# Nanobody substitutions against the UPF0102 protein DCY57_08090

A proline in a glycine-rich loop marks this site on DCY57_08090, a UPF0102 protein from Bacteroidota. Nearby lie a leucine-rich strand and a second loop carrying an arginine. The binder is a 112-residue nanobody (VHH). All structures and binding outcomes here come from computation, not measurement.

Target sequence: MPSKTQHKGSVGEHLVAKWLQEKGYLLLESNYRYLKAEIDLIMIQPPQRGGPVGDLVFIEVKWRRHADFAPPEAAVTLAKQRRLIQAAAAFMRERRLEASCCQFDVIALTGEGASLSIEHYESAFLG

Starting nanobody: EVQLVESGGGLVQAGGSLRLSCVASGITIGNELHAWYRQPPGNERDWVATIIGDATNQADSVKGRFTVSRDNAKNTLYLQMNSLEPEDTATYYCWDYANQIWGQGTLVTVSS

Modelled complex:
């Protein structure tokens, strides 16, 4: 169960995962839960210099039907940020990755169908 | 005592294949991060491949030719090496990220 992505109908998360995999990201986990937090995707960036592993990336996927003025990072409250940081730390202990560099990204999906756009906000907040 | 022991090296003709094994004792390989490195004669160690959970990645120089895998029932990592080239000649090491330990190495020699 923990090693398999549970497919429960989140189209946005699947689109983002495939989009990032085409860019060389490796998917470790989907919908990782710890206490009251859920991390949408946990991935590893492509290694920058061909090292053993790139940076660990914890990803929040946000679906927006319309363009908004608010930056996507503002949609993650400080309380939610703390919970996500706690969940990320738990994942890193579970997989023995405490020495890895990590970052928290937001990926926003805007529109539908042929007009769908994807915006990737790297390091949207600090852990 | 935590140990990683590589085996399966040897002399092989260019174009041939070898399968390297890395047996762990004192730790469980599990879903944790492990890697294969190699040290060509007179050179520094170079990263070859990484495995963590079900995810794998390889250096560009071996992509499509080398495959990393594991068998948790045997607590063993594998490196399948196909289409070997003389430039692949090196001592191959497995590496455990969490404990920062190396195996003793196994020599692979690829002749033209």
């Amino acid at each position: 169960m923990p090693s398999k992505t549970q497919h429960k109908g989140s189209v946005g998360e699947h689109l983002v995962a495939k989009w990032l995999q085409e860019k060389g990201y490796l998917l470790l986990e989907s919908n990782y839960r710890y206490l009251k937090a859920e991390i949408d995707l946990i991935m590893i960036q492509p290694p920058q210099r061909g090292g053993p592993v790139g940076d660990l990336v914890f990803i929040e996927v946000k679906w927006r039907r319309h363009a908004d003025f608010a930056p996507p990072e503002a949609a993650v409250t400080l309380a939610k940020q703390r919970r996500l940081i706690q969940a990320a730390a738990a994942f890193m202990r579970e997989r023995r990755l405490e020495a890895s560099c990590c970052q928290f990204d937001v990926i926003a999906l805007t529109g539908e169908g042929a007009s769908l756009s994807i915006e990737h906000y790297e390091s949207a907040f600090l852990g | 005592e935590v140990q990683l022991v590589e085996s399966g090296g040897g002399l092989v003709q260019a174009g041939g294949s070898l399968r390297l094994s890395c047996v762990a004792s004192g730790i469980t390989i599990g879903n944790e991060l492990h890697a294969w490195y190699r040290q060509p004669p007179g050179n520094e160690r170079d990263w070859v491949a990484t495995i963590i959970g079900d995810a794998t990645n390889q250096a560009d120089s071996v992509k499509g030719r080398f495959t990393v895998s594991r068998d948790n029932a045997k607590n063993t990592l594998y490196l399948q090496m196909n289409s070997l080239e003389p430039e692949d000649t090196a001592t191959y090491y497995c590496w455990d990220y969490a404990n920062q330990i190396w195996g003793q190495g196994t020599l692979v020699t690829v002749s033209s």

Numbering is sequential along each chain and follows no antibody scheme. At the start, binder W47 and W95 pack on the target proline, P52, and binder T50 hydrogen-bonds to its backbone. Binder L33, I52, A55 and Y97 share a hydrophobic surface formed by target L26, L28, V53 and L97, while binder E32, A98 and N99 meet target R96. Each variant is built on and compared with the reference, the best design up to that point.

## 1. G53F

G53F leaves predicted binding about the same. In CDR2, glycine only grazes target R95, whereas phenylalanine packs against this helix residue. The added contact brings no clear benefit, so the glycine stays.

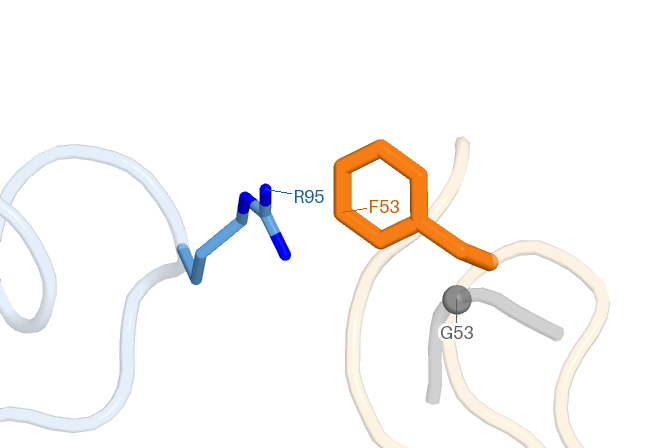
G53F beside target R95, with the old side chain in gray, the new one in orange and target residues in blue. Each close-up shows one of several predicted models, with close polar atoms joined by dashes; a bond that most other predictions lack is treated as absent in the text.

## 2. T56R

T56R is predicted to improve binding. Threonine and arginine alike only brush target L26 from CDR2, so the contacts do not explain the gain. This variant becomes the reference.

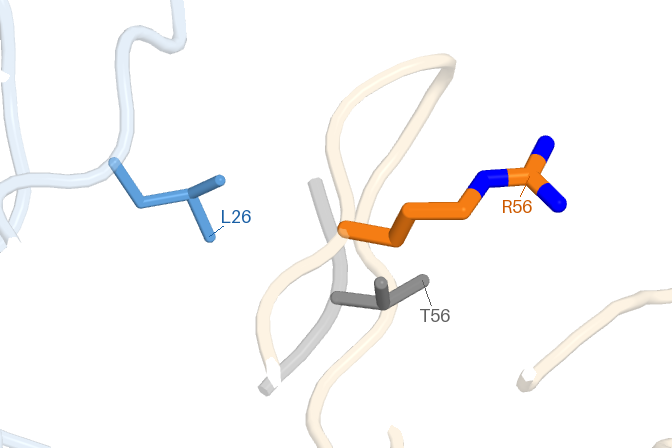
T56R with target L26.

## 3. Q100E

Q100E is predicted to bind far worse. Neither glutamine nor glutamate holds a steady target contact at this CDR3 position, and elsewhere binder W95 gains packing on target P52. Nothing in these contacts accounts for the drop, and the substitution is set aside.

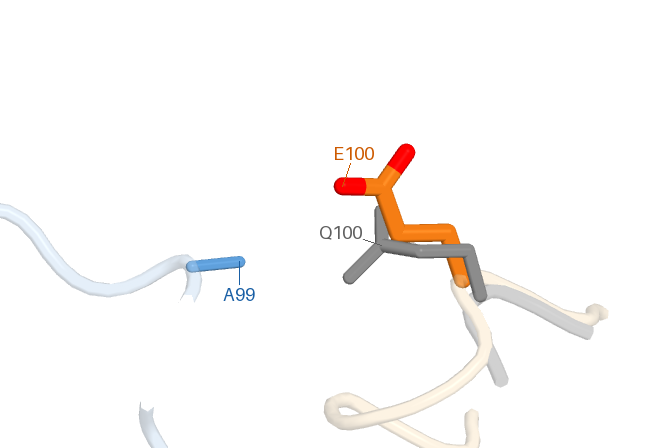
Q100E with target A99.

## 4. A55K/A98V/Q100E

A55K/A98V/Q100E is a better predicted binder. In CDR2, alanine packed on target L26, while lysine lies against L28, which binder I52 lets go. In CDR3, V98 keeps the alanine's packing on target R96, and E100 lightly touches target A99. Elsewhere, binder Y37 and Y97 gain hydrogen bonds to the backbones of target P52 and L97, respectively, and binder W95 packs on P52.

No single substitution can be credited. Q100E was unfavorable alone, so its effect appears to depend on context, or the other two outweigh it. All three enter the reference.

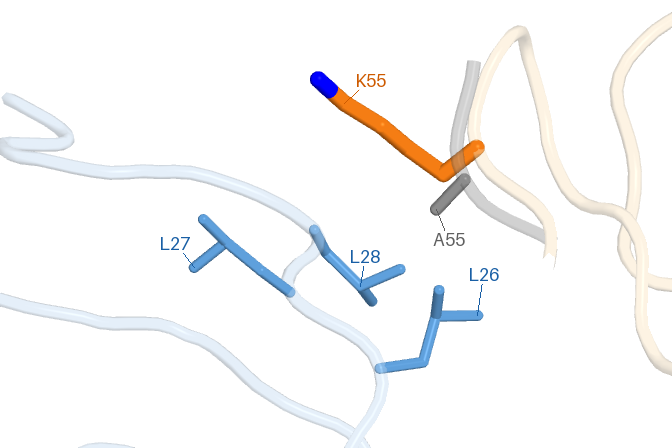
A55K with target L26, L27 and L28.

## 5. L33I

The predicted effect of L33I is strongly negative. The CDR1 leucine packs on target V53 and L97, but with isoleucine no reliable complex emerges. The two are equally large and similarly hydrophobic, which suggests that shape matters here: isoleucine branches closer to the backbone. L33 stays.

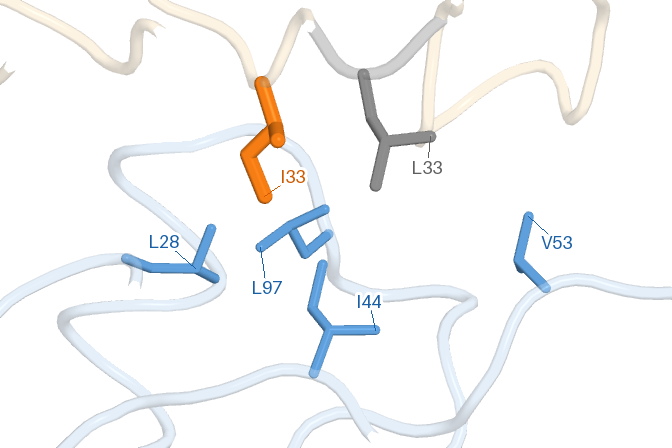
L33I with target L28, I44, V53 and L97.

## 6. I52T

I52T is predicted to impair binding severely. The CDR2 isoleucine rests on target L97, and the threonine variant cannot be placed with confidence. Threonine keeps the branching but is smaller and polar, probably a poor match for a leucine surface. I52 is retained.

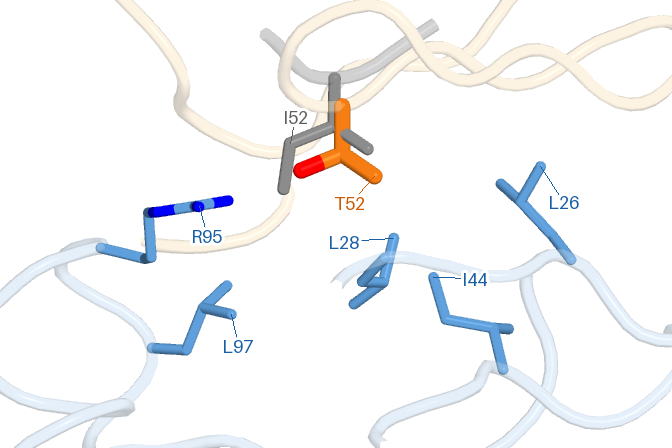
I52T with target L26, L28, I44, R95 and L97.

## 7. E32R/L33N/T50P

E32R/L33N/T50P is a much poorer predicted binder and has no dependable binding mode. Arginine replaces E32's salt-bridging carboxylate with a like charge near target R96. Asparagine puts a polar group where L33 packed on target V53 and L97, and proline constrains the backbone where T50 now only skims target L26. Any of these could contribute, and none is kept.

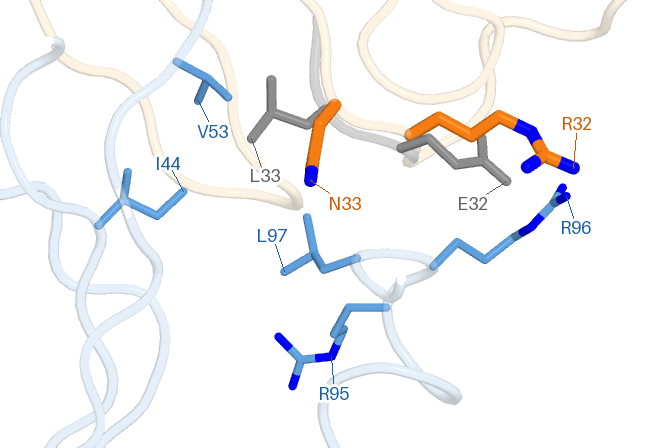
L33N and E32R, laid onto the earlier design's pose, with target I44, V53, R95, R96 and L97.

## 8. Y97N

Y97N is predicted to bind better. The CDR3 tyrosine packed on target V53, L97, A99 and S100, and hydrogen-bonded both to the backbone of the last three and to the S100 side chain. Asparagine keeps only a hydrogen bond to S100. Binder E100 now packs on target A99, while binder W95 loses its packing on target V53.

A smaller polar side chain may let CDR3 settle more comfortably against this loop. A richer set of contacts evidently need not mean a better prediction. The variant becomes the reference.

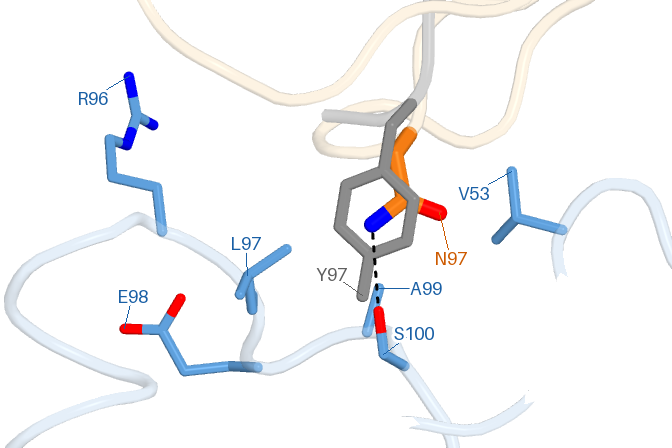
Y97N with target V53, R96, L97, E98, A99 and S100.

## 9. L33Y/I52R/W95L

For L33Y/I52R/W95L, the predicted effect is large and negative. Before the change, binder L33 packs on target V53 and L97, binder I52 on L28 and L97, and binder W95 on P52. Afterward, no trustworthy arrangement is found. Added bulk, a charge among leucines and the loss of an aromatic face against proline are all plausible causes that this variant cannot separate. The reference stands.

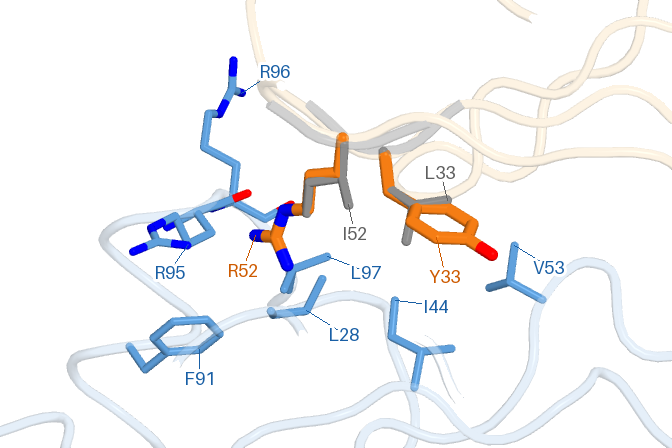
I52R and L33Y, laid onto the earlier design's pose, with target L28, I44, V53, F91, R95, R96 and L97.

## 10. N97S

N97S is predicted to impair binding. Serine loses the hydrogen bond to target S100 and makes only glancing contact with A99. Binder W95 regains target V53, but binder E100 stops packing on A99. Serine may be too short to reach the partner that asparagine and tyrosine both find, so N97 stays.

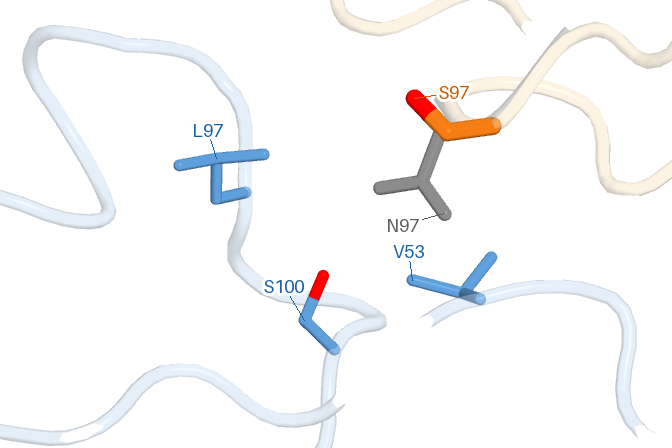
N97S with target V53, L97 and S100.

## 11. E32V

With E32V, predicted binding is essentially unchanged. Valine still packs on target R96 but cannot form the glutamate's salt bridge. That charge pair seems dispensable, perhaps because water competes for it. The reference keeps E32.

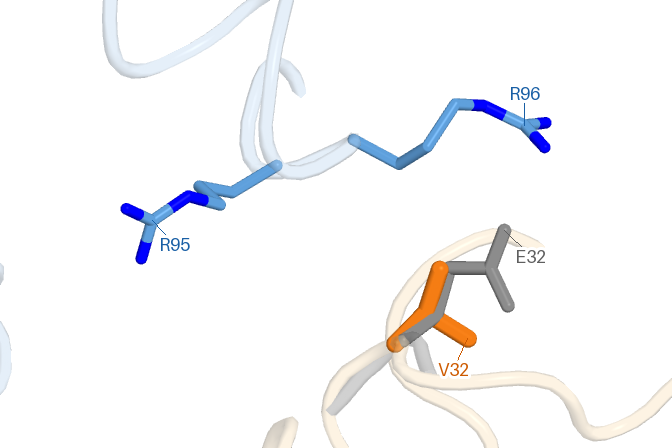
E32V with target R95 and R96.

## 12. E32I

E32I is predicted to bind about as well as the reference. Like valine, isoleucine packs on target R96 without a salt bridge. The result supports the idea that nonpolar contact with the arginine suffices, though it offers no gain and is not adopted.

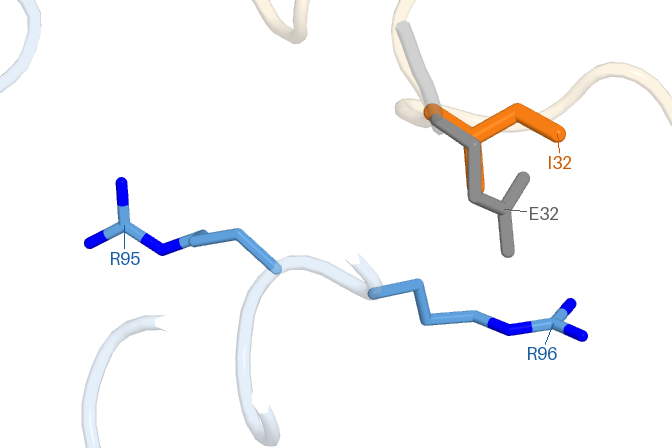
E32I with target R95 and R96.

## 13. H34L

The predicted effect of H34L is neutral. Neither side chain makes a lasting target contact from this CDR1 position. Binder E32 loses its packing on target R96, at no evident cost. H34 remains.

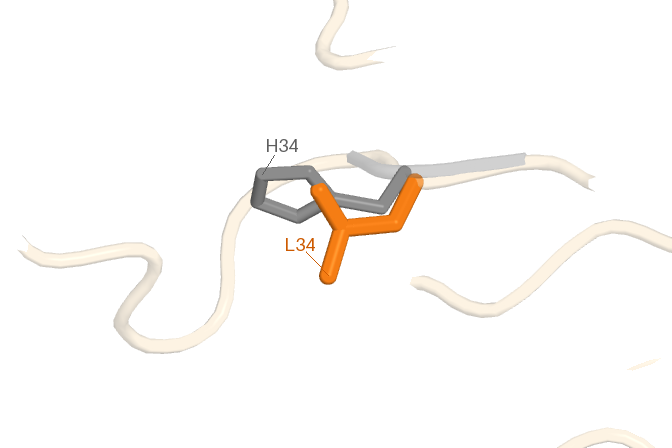
H34L, with no target residue close enough to be drawn.

## 14. L33M/T50A/N57K

L33M/T50A/N57K is predicted to bind much worse, and its placement on the target is uncertain. Flexible methionine replaces the leucine on target V53 and L97, and alanine trims the threonine near target L26. Lysine removes N57, a CDR2 residue that hydrogen-bonds to the backbone of target G24 and packs on L26. The loss cannot be assigned to one substitution, and all are discarded.

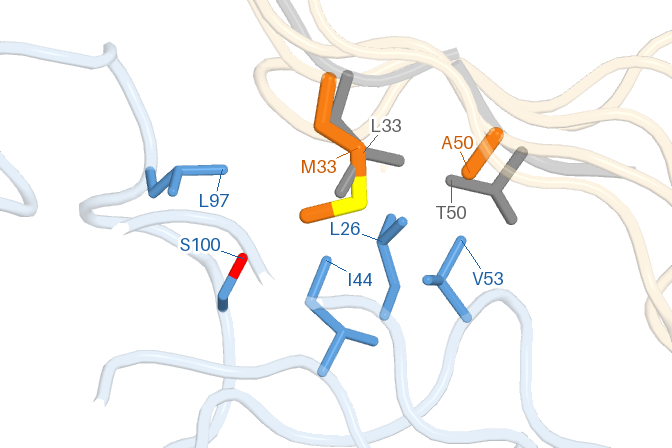
L33M and T50A with target L26, I44, V53, L97 and S100.

## 15. E32W/K55I/W95D

E32W/K55I/W95D is a far poorer predicted binder. In the reference, binder E32 pairs with target R96, binder K55 lies across L26 and L28, and binder W95 covers P52. The variant yields no credible complex. Aspartate seems an unlikely replacement for a ring stacked on proline, but the bulky tryptophan or the shorter isoleucine may also contribute. None is carried forward.

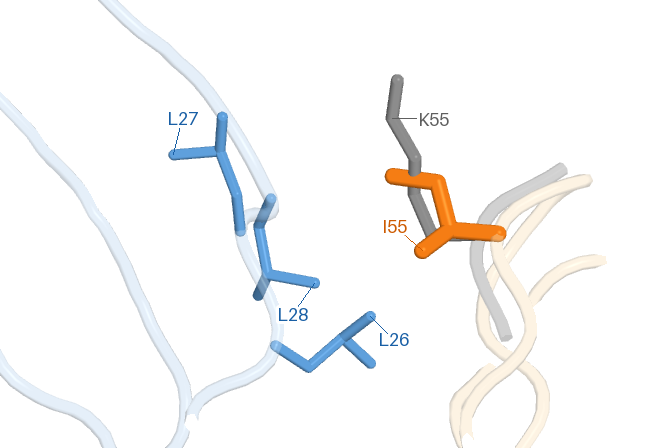
K55I, laid onto the earlier design's pose, with target L26, L27 and L28.

## 16. N97F

N97F is predicted to impair binding sharply. Phenylalanine cannot reproduce asparagine's side-chain hydrogen bond to target S100, and the complex is no longer confidently modelled. Tyrosine was accommodated earlier, so a missing polar group is a likelier cause than ring size alone. N97 is kept.

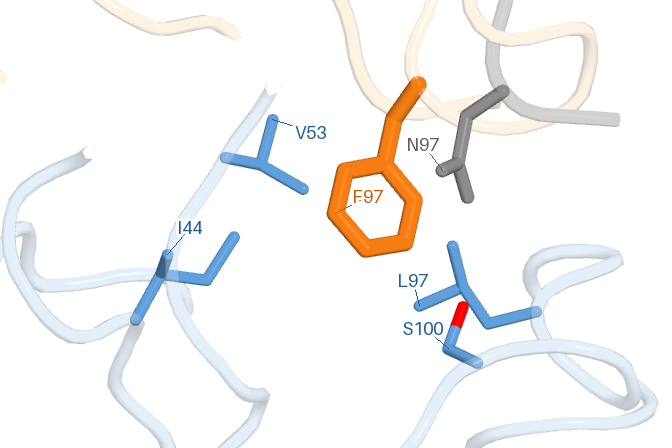
N97F with target I44, V53, L97 and S100.

## 17. T50D

T50D has a strongly negative predicted effect. The CDR2 threonine makes only marginal contact with target L26, yet the aspartate variant finds no convincing position. Lost packing hardly explains this, but a carboxylate may be costly to bury beside the target's hydrophobic surface. T50 stays.

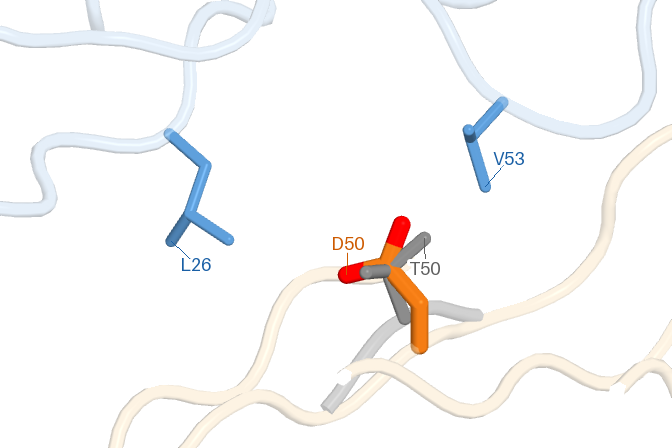
T50D, laid onto the earlier design's pose, with target L26 and V53.

## 18. E100G

E100G makes no clear difference to predicted binding. Glutamate packs on target A99, whereas glycine has no persistent contact. That packing therefore seems to contribute little, and the reference is unchanged.

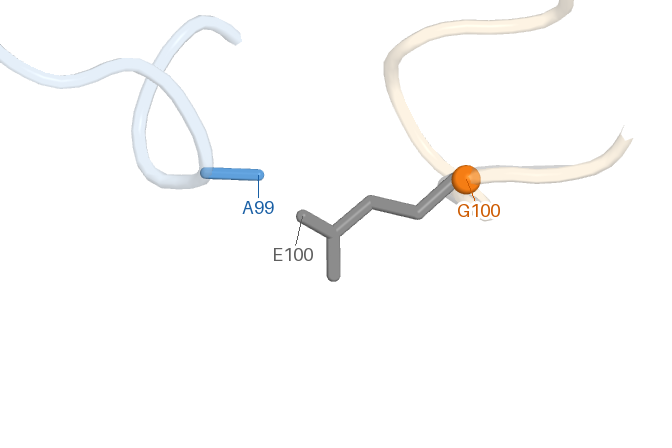
E100G with target A99.

## The resulting design

The best design is variant 8, which carries A55K/T56R/Y97N/A98V/Q100E. It is predicted to bind far better than the starting nanobody, and its interface is modelled with confidence.

Final nanobody: EVQLVESGGGLVQAGGSLRLSCVASGITIGNELHAWYRQPPGNERDWVATIIGDKRNQADSVKGRFTVSRDNAKNTLYLQMNSLEPEDTATYYCWDNVNEIWGQGTLVTVSS

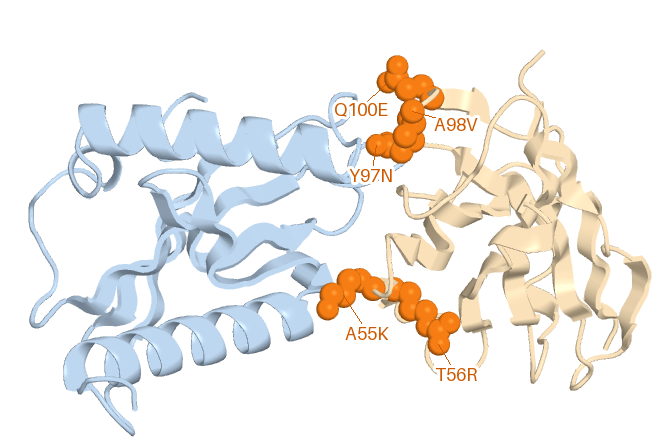
The whole final complex, with the target in pale blue, the binder in pale orange and side chains that differ from the start as orange spheres.

## What this target wants

The predictions favor well-fitted aliphatic side chains on the hydrophobic patch: binder L33 on target V53 and L97, and binder I52 on target L28 and L97. Binder K55 and N57 extend this coverage along the strand around target L26, though neither was changed on its own.

Aromatic residues surround the proline loop in the final model. Binder Y37, W95 and W102 pack on target P52, with Y37 also hydrogen-bonding to the loop's backbone, and binder W47 rests on target P47. Their individual contributions remain untested.

At binder position 97, the predictions favor a polar side chain that reaches target S100, with asparagine the best of those tried. Binder positions 32 and 98 pack on target R96, and valine or isoleucine serves as well as glutamate at 32. Arginine is favored over threonine at binder position 56, for reasons the contacts leave open.

The changes to avoid, according to the predictions, are altered branching at binder position 33, a smaller polar residue at 52, aspartate at 50, and serine or phenylalanine at 97. Glutamate at 100 calls for care, since its predicted effect appears to depend on the rest of the design.